# A nanobody at the strand edge of a DUF7768 protein

The target was a bacterial DUF7768 domain-containing protein, possibly a single domain of a longer chain. The binding site comprised an isoleucine-rich strand near its C-terminus, a neighbouring loop and a small patch of helix.

Target sequence: MSVWHRGGAAGFIPAARKENKLAYICSPYRGNAYKRIRNIAYARHITRVALELGYTPIATHLYLPQILNDDIPAQRRRGLKAGKDILNTCGTIIIGAKYGISEGMASEIEAATGKDTIIII

Starting nanobody: QVQLQESGGGLVQAGGSLTLSCAVSGLTFSTSAMGWFRQAPGKEREFVAAIIVIIDSTYYTDSVKGRFTISRDNAKNTVFLQMNSLKPEDTAVYYCAALTGTIFNLRDIEGSFDYWGQGTQVTVSS

In silico complex, binder last:
Amino acid sequence: MSVWHRGGAAGFIPAARKENKLAYICSPYRGNAYKRIRNIAYARHITRVALELGYTPIATHLYLPQILNDDIPAQRRRGLKAGKDILNTCGTIIIGAKYGISEGMASEIEAATGKDTIIII
Amino acid sequence: QVQLQESGGGLVQAGGSLTLSCAVSGLTFSTSAMGWFRQAPGKEREFVAAIIVIIDSTYYTDSVKGRFTISRDNAKNTVFLQMNSLKPEDTAVYYCAALTGTIFNLRDIEGSFDYWGQGTQVTVSS
């Protein structure tokens, strides 16, 4: 079925395509208890900004640590791999730079080479 | 009032070097990013280089990579553009720009900047 067929189809108007702009949220997570609270709040803030900019944000560090223990190396590696798999499906990376670029963030930014990039300072 | 003032432009022979500087005055808070743009006669203004202050990250348009270096004086709100191996196609009015907001969009670099200088002419002769 083609939406572009002409020929007297009354009322045919090309549907406005809602582009689902998947955006990977890149911001820090690890640290002591204080830093983890700060970093989670910041990730929520960046996610909200992404929504306001019209993106569909995916912030894996807001949910994967509820399932995997980031303090166990094998589980951290699995979480990082899952995050990179999701990053690979996103057309955009949104980087929260307020607290600097961690080693994990730098790895994700390198993996995002060629993607659309927004830096929130 | 916030003002950006470029200096260091002039006439130089191909293969030569110039250093542009840009001083920011009238600003009571730090800039988030600073950048350089250029506009050749009959062309639209194009991005040249930018530096994101807090992460000390730099970005360059492809045609200047390896030849131009953007840097910043942390003690002053001053940004520099070191231009080496200059070519006639580098001839343009060079504009300094500053971002005081919080969003730097690499897909719309020019639209990210809030303040602009008046420009300085760089002319590269054959």

All structures here were predicted, and every binding outcome was computed from them rather than measured. Numbering runs sequentially along each chain, without an antibody scheme, and residues belong to the nanobody unless marked as the target's.

Initially, the third binding loop, CDR3, lay along the strand. T102, F104 and L106 made backbone hydrogen bonds with target I121, I119 and T117, respectively, while R107 formed a salt bridge with target D116. CDR2 covered the neighbouring loop, and CDR1 touched target I121. Each design was built on the best so far, called the baseline, and compared with it.

## The paired strand and its flanks

The first design combined T102V and F104L in CDR3, and predicted binding was greatly reduced. The original residues had hydrogen-bonded to the backbone of target I121 and I119, but the variant could not be placed reliably. Valine and leucine retain the necessary backbone groups, so those bonds alone did not explain the loss.

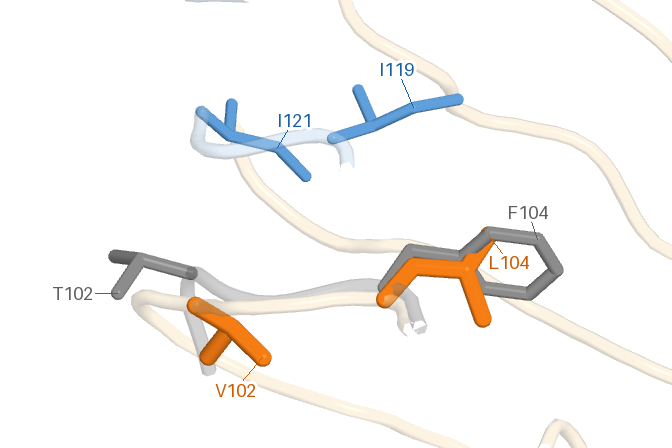
T102V and F104L beside target I119 and I121, with old side chains gray, new ones orange and target residues blue. Here and below, any dashes link polar atoms that lie close in one sampled model; only those that persist from model to model count as bonds in the text.

Y59W in CDR2 and I109P in CDR3 were together predicted to improve binding. Tyrosine had rested against target I119, whereas the larger tryptophan also reached target I95 and I109, plausibly covering more hydrophobic surface. I52 and L106 gained contact with target I119, and I54 lost target K98. The nanobody's own position 109 made no lasting contact before or after, though proline may have stiffened the loop. Both changes entered the baseline.

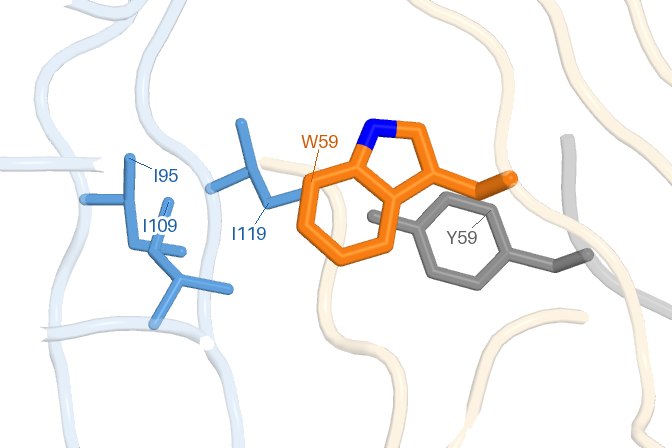
Y59W beside target I95, I109 and I119.

Pairing S32D in CDR1 with R107V in CDR3 was predicted to diminish binding sharply. S32 had touched target I121, and R107 had paired with target D116. No dependable complex emerged, but valine cannot form that salt bridge, and aspartate may be costly beside a nonpolar side chain.

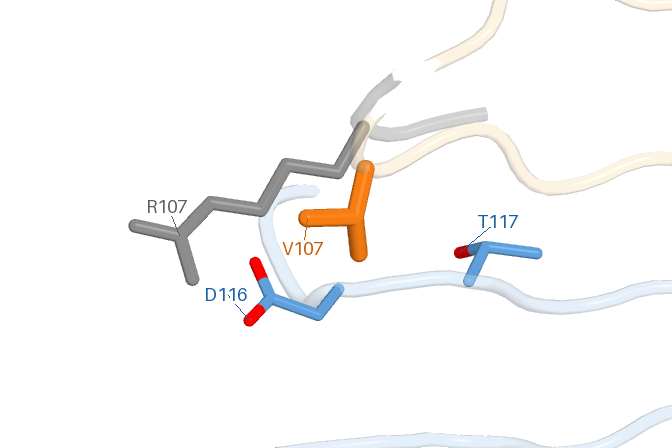
R107V beside target D116 and T117.

I52L in CDR2 with L106T in CDR3 was predicted to be very harmful. I52 had leaned on target I119 and I121, and L106 on target T117 and I119. The variant's placement was uncertain. Altered branching at 52 or a shorter, more polar residue at 106 could have spoiled this packing.

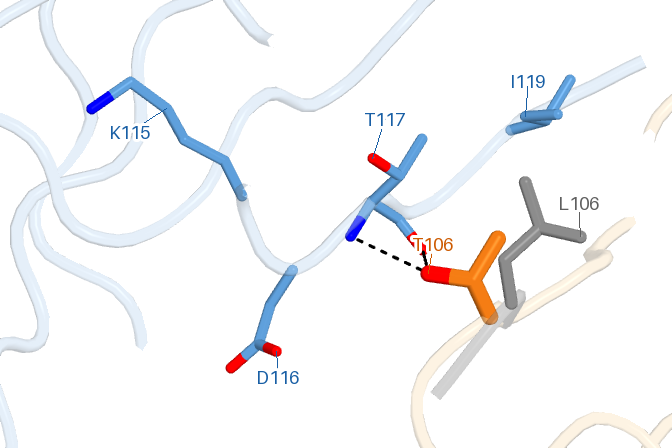
L106T beside target K115, D116, T117 and I119.

With S32R and R107K, predicted binding improved. Arginine at 32 kept the contact with target I121, and lysine at 107 kept both the packing and the salt bridge with target D116. A positive side chain suits that acidic partner, but the unchanged contacts left the gain unexplained. Both changes were carried forward.

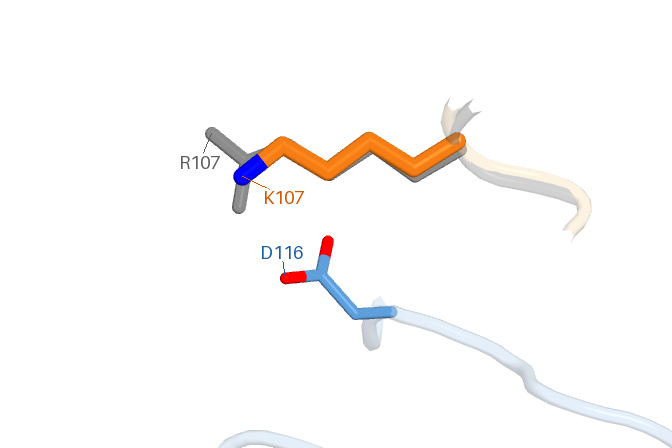
R107K beside target D116.

## The loop contact and the middle of CDR3

Combining I55Y in CDR2 with F104E in CDR3 was predicted to impair binding severely. I55 had lain against target G100 and I101, and F104 against target I119. No reliable arrangement was found. Tyrosine may have crowded the loop, or glutamate may have put an unpaired charge on a hydrophobic surface.

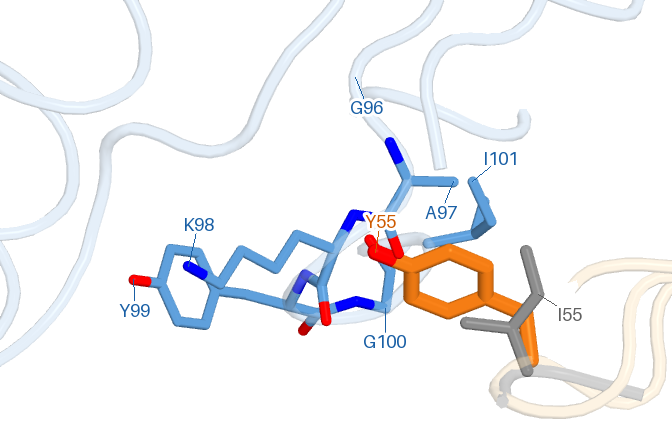
I55Y, overlaid on the baseline's pose, beside target residues G96 through I101.

The adjacent CDR3 changes T102Y and I103Q greatly reduced predicted binding. T102 had bonded to the backbone of target I121, while I103 had nestled against target L53, in the helix, and target I120. The new complex was too uncertain to interpret, although a bulky ring at 102 or a polar amide in that greasy patch could each be unfavourable.

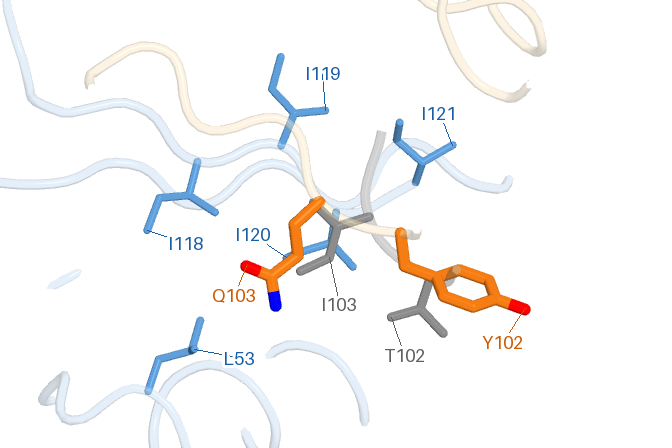
T102Y and I103Q beside target L53 and I118 through I121.

Predicted binding fell steeply with R32G in CDR1 and N105G in CDR3. The old residues had touched target I121 and I118, respectively, and the variant had no trustworthy placement. Glycine removes the side chain and frees the backbone, so lost packing and looser loops were both plausible causes.

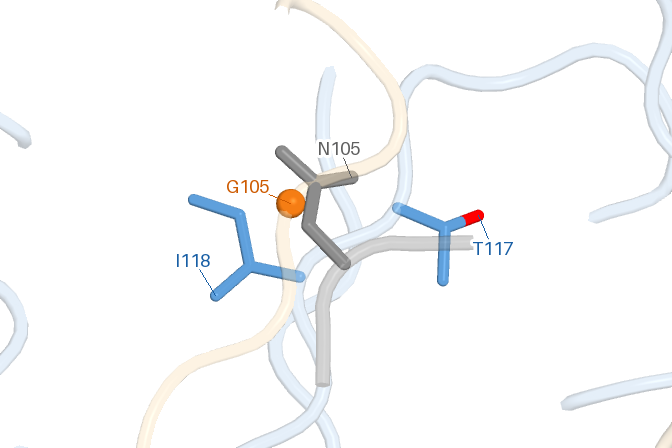
N105G beside target T117 and I118.

## CDR2 and the base of CDR3

The reversion W59Y, together with L99Q at the start of CDR3, was predicted to be strongly harmful. In the baseline, W59 spanned target I95, I109, T117 and I119, while L99 only grazed target I121. The variant could not be positioned with confidence. The smaller ring may have covered less surface, but L99 might also have supported the shape of CDR3.

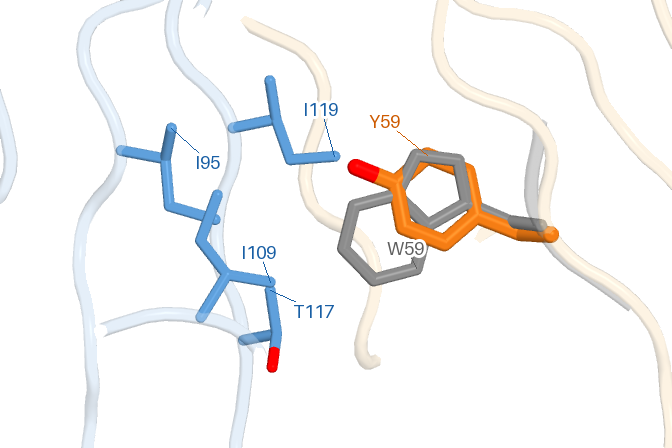
W59Y, overlaid on the baseline's pose, beside target I95, I109, T117 and I119.

A design carrying I55A and L99P showed a large drop in predicted binding. Where isoleucine had pressed against target G100 and I101, alanine merely brushed target A97 and G100. Proline made no consistent contact, although T102 and F104 gained packing against target I121. Thinner coverage of the target loop or a distorted CDR3 base could have outweighed those gains.

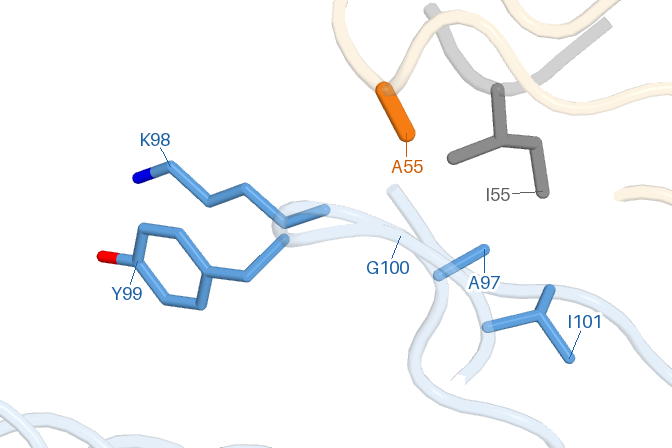
I55A beside target residues A97 through I101.

## Side chains along the strand

N105I and the reversion K107R, both in CDR3, were predicted to diminish binding greatly. Position 105 still met target I118, and arginine maintained the salt bridge with target D116. Elsewhere, W59 lost target I95. These modest differences did not readily explain so large a drop.

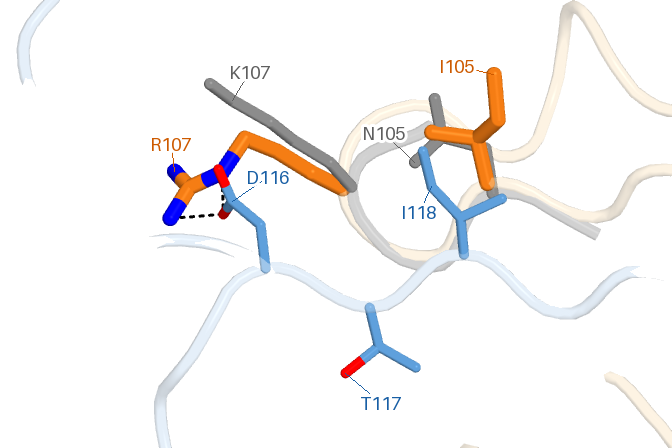
N105I and K107R beside target D116, T117 and I118.

When R32M accompanied F104L, predicted binding was reduced. Methionine still touched target I121, and leucine preserved both the backbone bond and the packing with target I119. Losing the positive charge at 32 may have mattered, but the contacts revealed no cause.

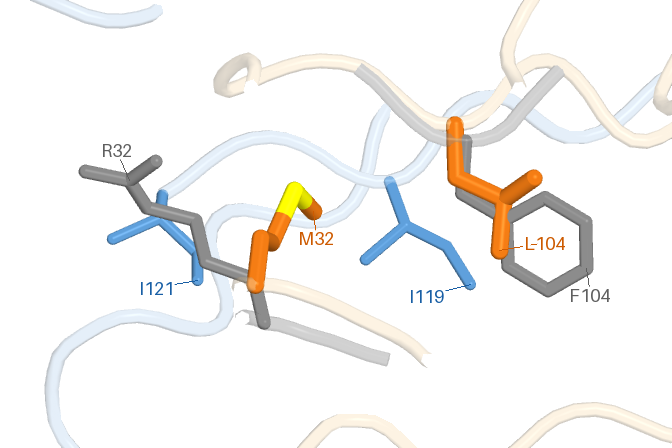
R32M and F104L beside target I119 and I121.

## CDR2 between the loop and the strand

The CDR2 changes I52K and I55H were predicted to impair binding substantially. Lysine gave up target I119, kept target I121 and hydrogen-bonded to the backbone of target A97 and K98. Histidine met target Y99 and G100, losing target I101, while W59 exchanged target I95 for A97. The new hydrogen bonds may not have repaid the cost of drawing a charged group out of water.

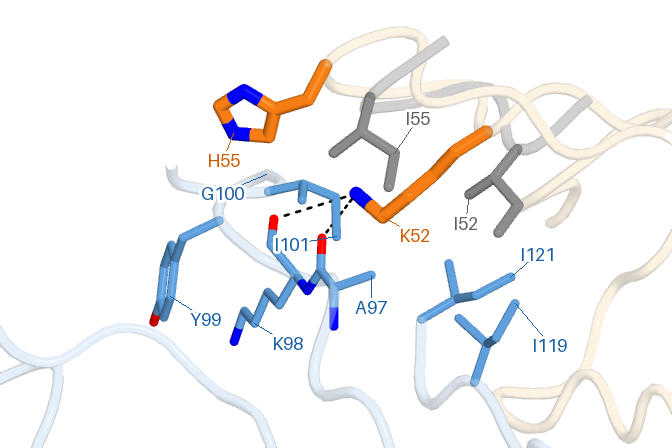
I52K and I55H beside target A97 through I101, I119 and I121.

I55T with F104L was predicted to boost binding. Threonine stayed against target G100 without reaching target I101, leucine retained the backbone bond and packing with target I119, and I52 lost its contact with that same residue. Threonine is branched like isoleucine but smaller and more polar, which may suit the loop's backbone. F104L had also appeared in unfavourable pairs, so its own contribution remained unclear. Both changes joined the baseline.

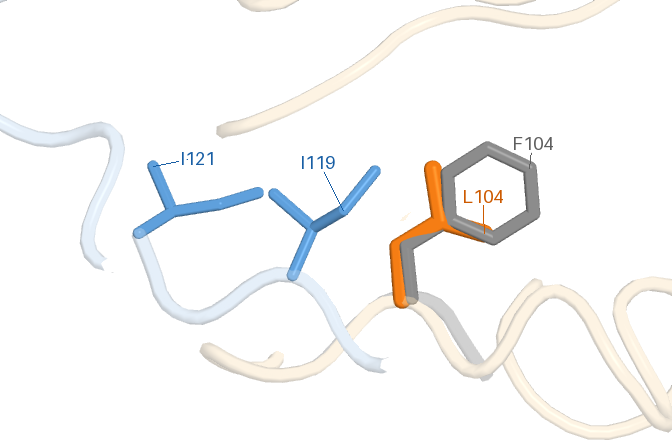
F104L beside target I119 and I121.

Predicted binding was much reduced by S57T in CDR2 with L99R in CDR3. Threonine turned a glancing contact with target I101 into firmer packing, and L104 gained target I121. Arginine, however, lost the faint touch that L99 had made on target I121. A long, charged residue may have disturbed the base of CDR3.

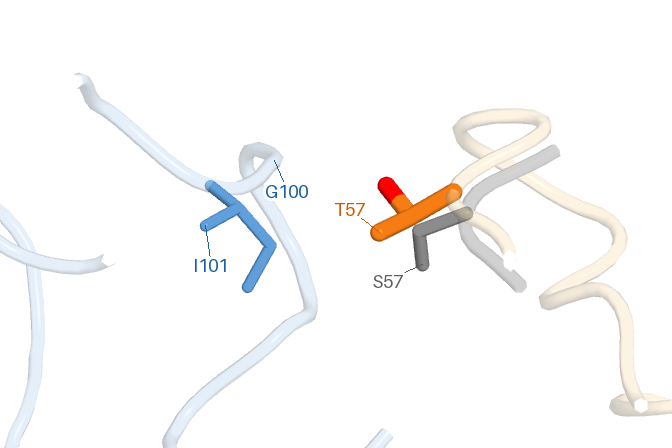
S57T beside target G100 and I101.

W59F in CDR2 and N105H in CDR3 were predicted to be harmful. In this baseline, tryptophan packed only against target I119, whereas phenylalanine also reached target I95 and I101. Histidine kept asparagine's contact with target I118. The wider set of contacts offered no explanation for the decline.

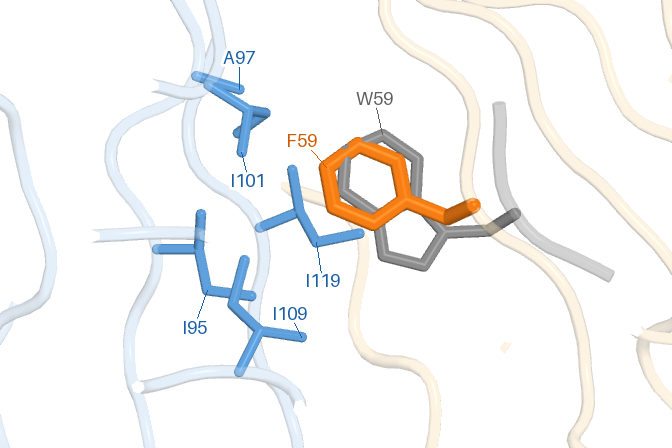
W59F beside target I95, A97, I101, I109 and I119.

## The interface as a whole

The best design was the baseline established by I55T and F104L, which also carried S32R, Y59W, R107K and I109P. Its predicted binding was greatly improved over the starting nanobody, and its interface was modelled with confidence.

Final nanobody: QVQLQESGGGLVQAGGSLTLSCAVSGLTFSTRAMGWFRQAPGKEREFVAAIIVITDSTWYTDSVKGRFTISRDNAKNTVFLQMNSLKPEDTAVYYCAALTGTILNLKDPEGSFDYWGQGTQVTVSS

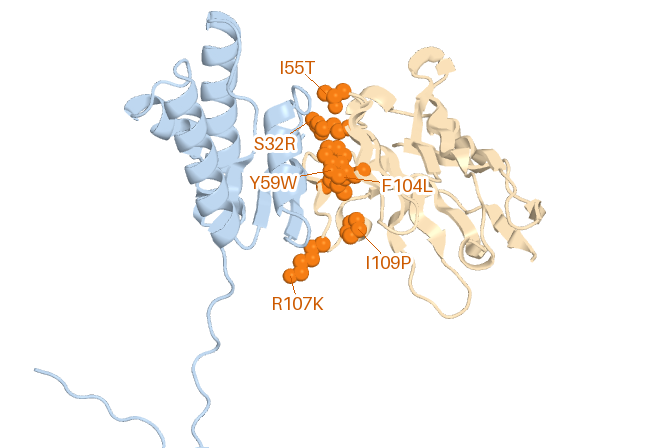
The final complex, with the target pale blue, the nanobody pale orange and side chains that differ from the start as orange spheres.

The predictions favoured a CDR3 that paired with the target strand through the backbones of positions 102, 104 and 106. Hydrophobic side chains reinforced this pairing, with I103 against target L53 and leucines at 104 and 106 against target I119. Asparagine remained at 105 beside target I118, and lysine at 107 supplied a positive charge for target D116. Around this core, the preferred combination placed R32 and I52 against target I121, a compact threonine at 55 against target G100, and tryptophan at 59 over target I119.

Because changes came in pairs, lessons about single positions remain inferences. The predictions disfavoured designs that put polar or charged residues at 52, 103, 104 or 106, removed the charge at 107, or placed a ring or alanine at 55. Every design that replaced L99, T102 or N105 also lost predicted binding, so those residues are best retained, even where their contact with the target looks slight.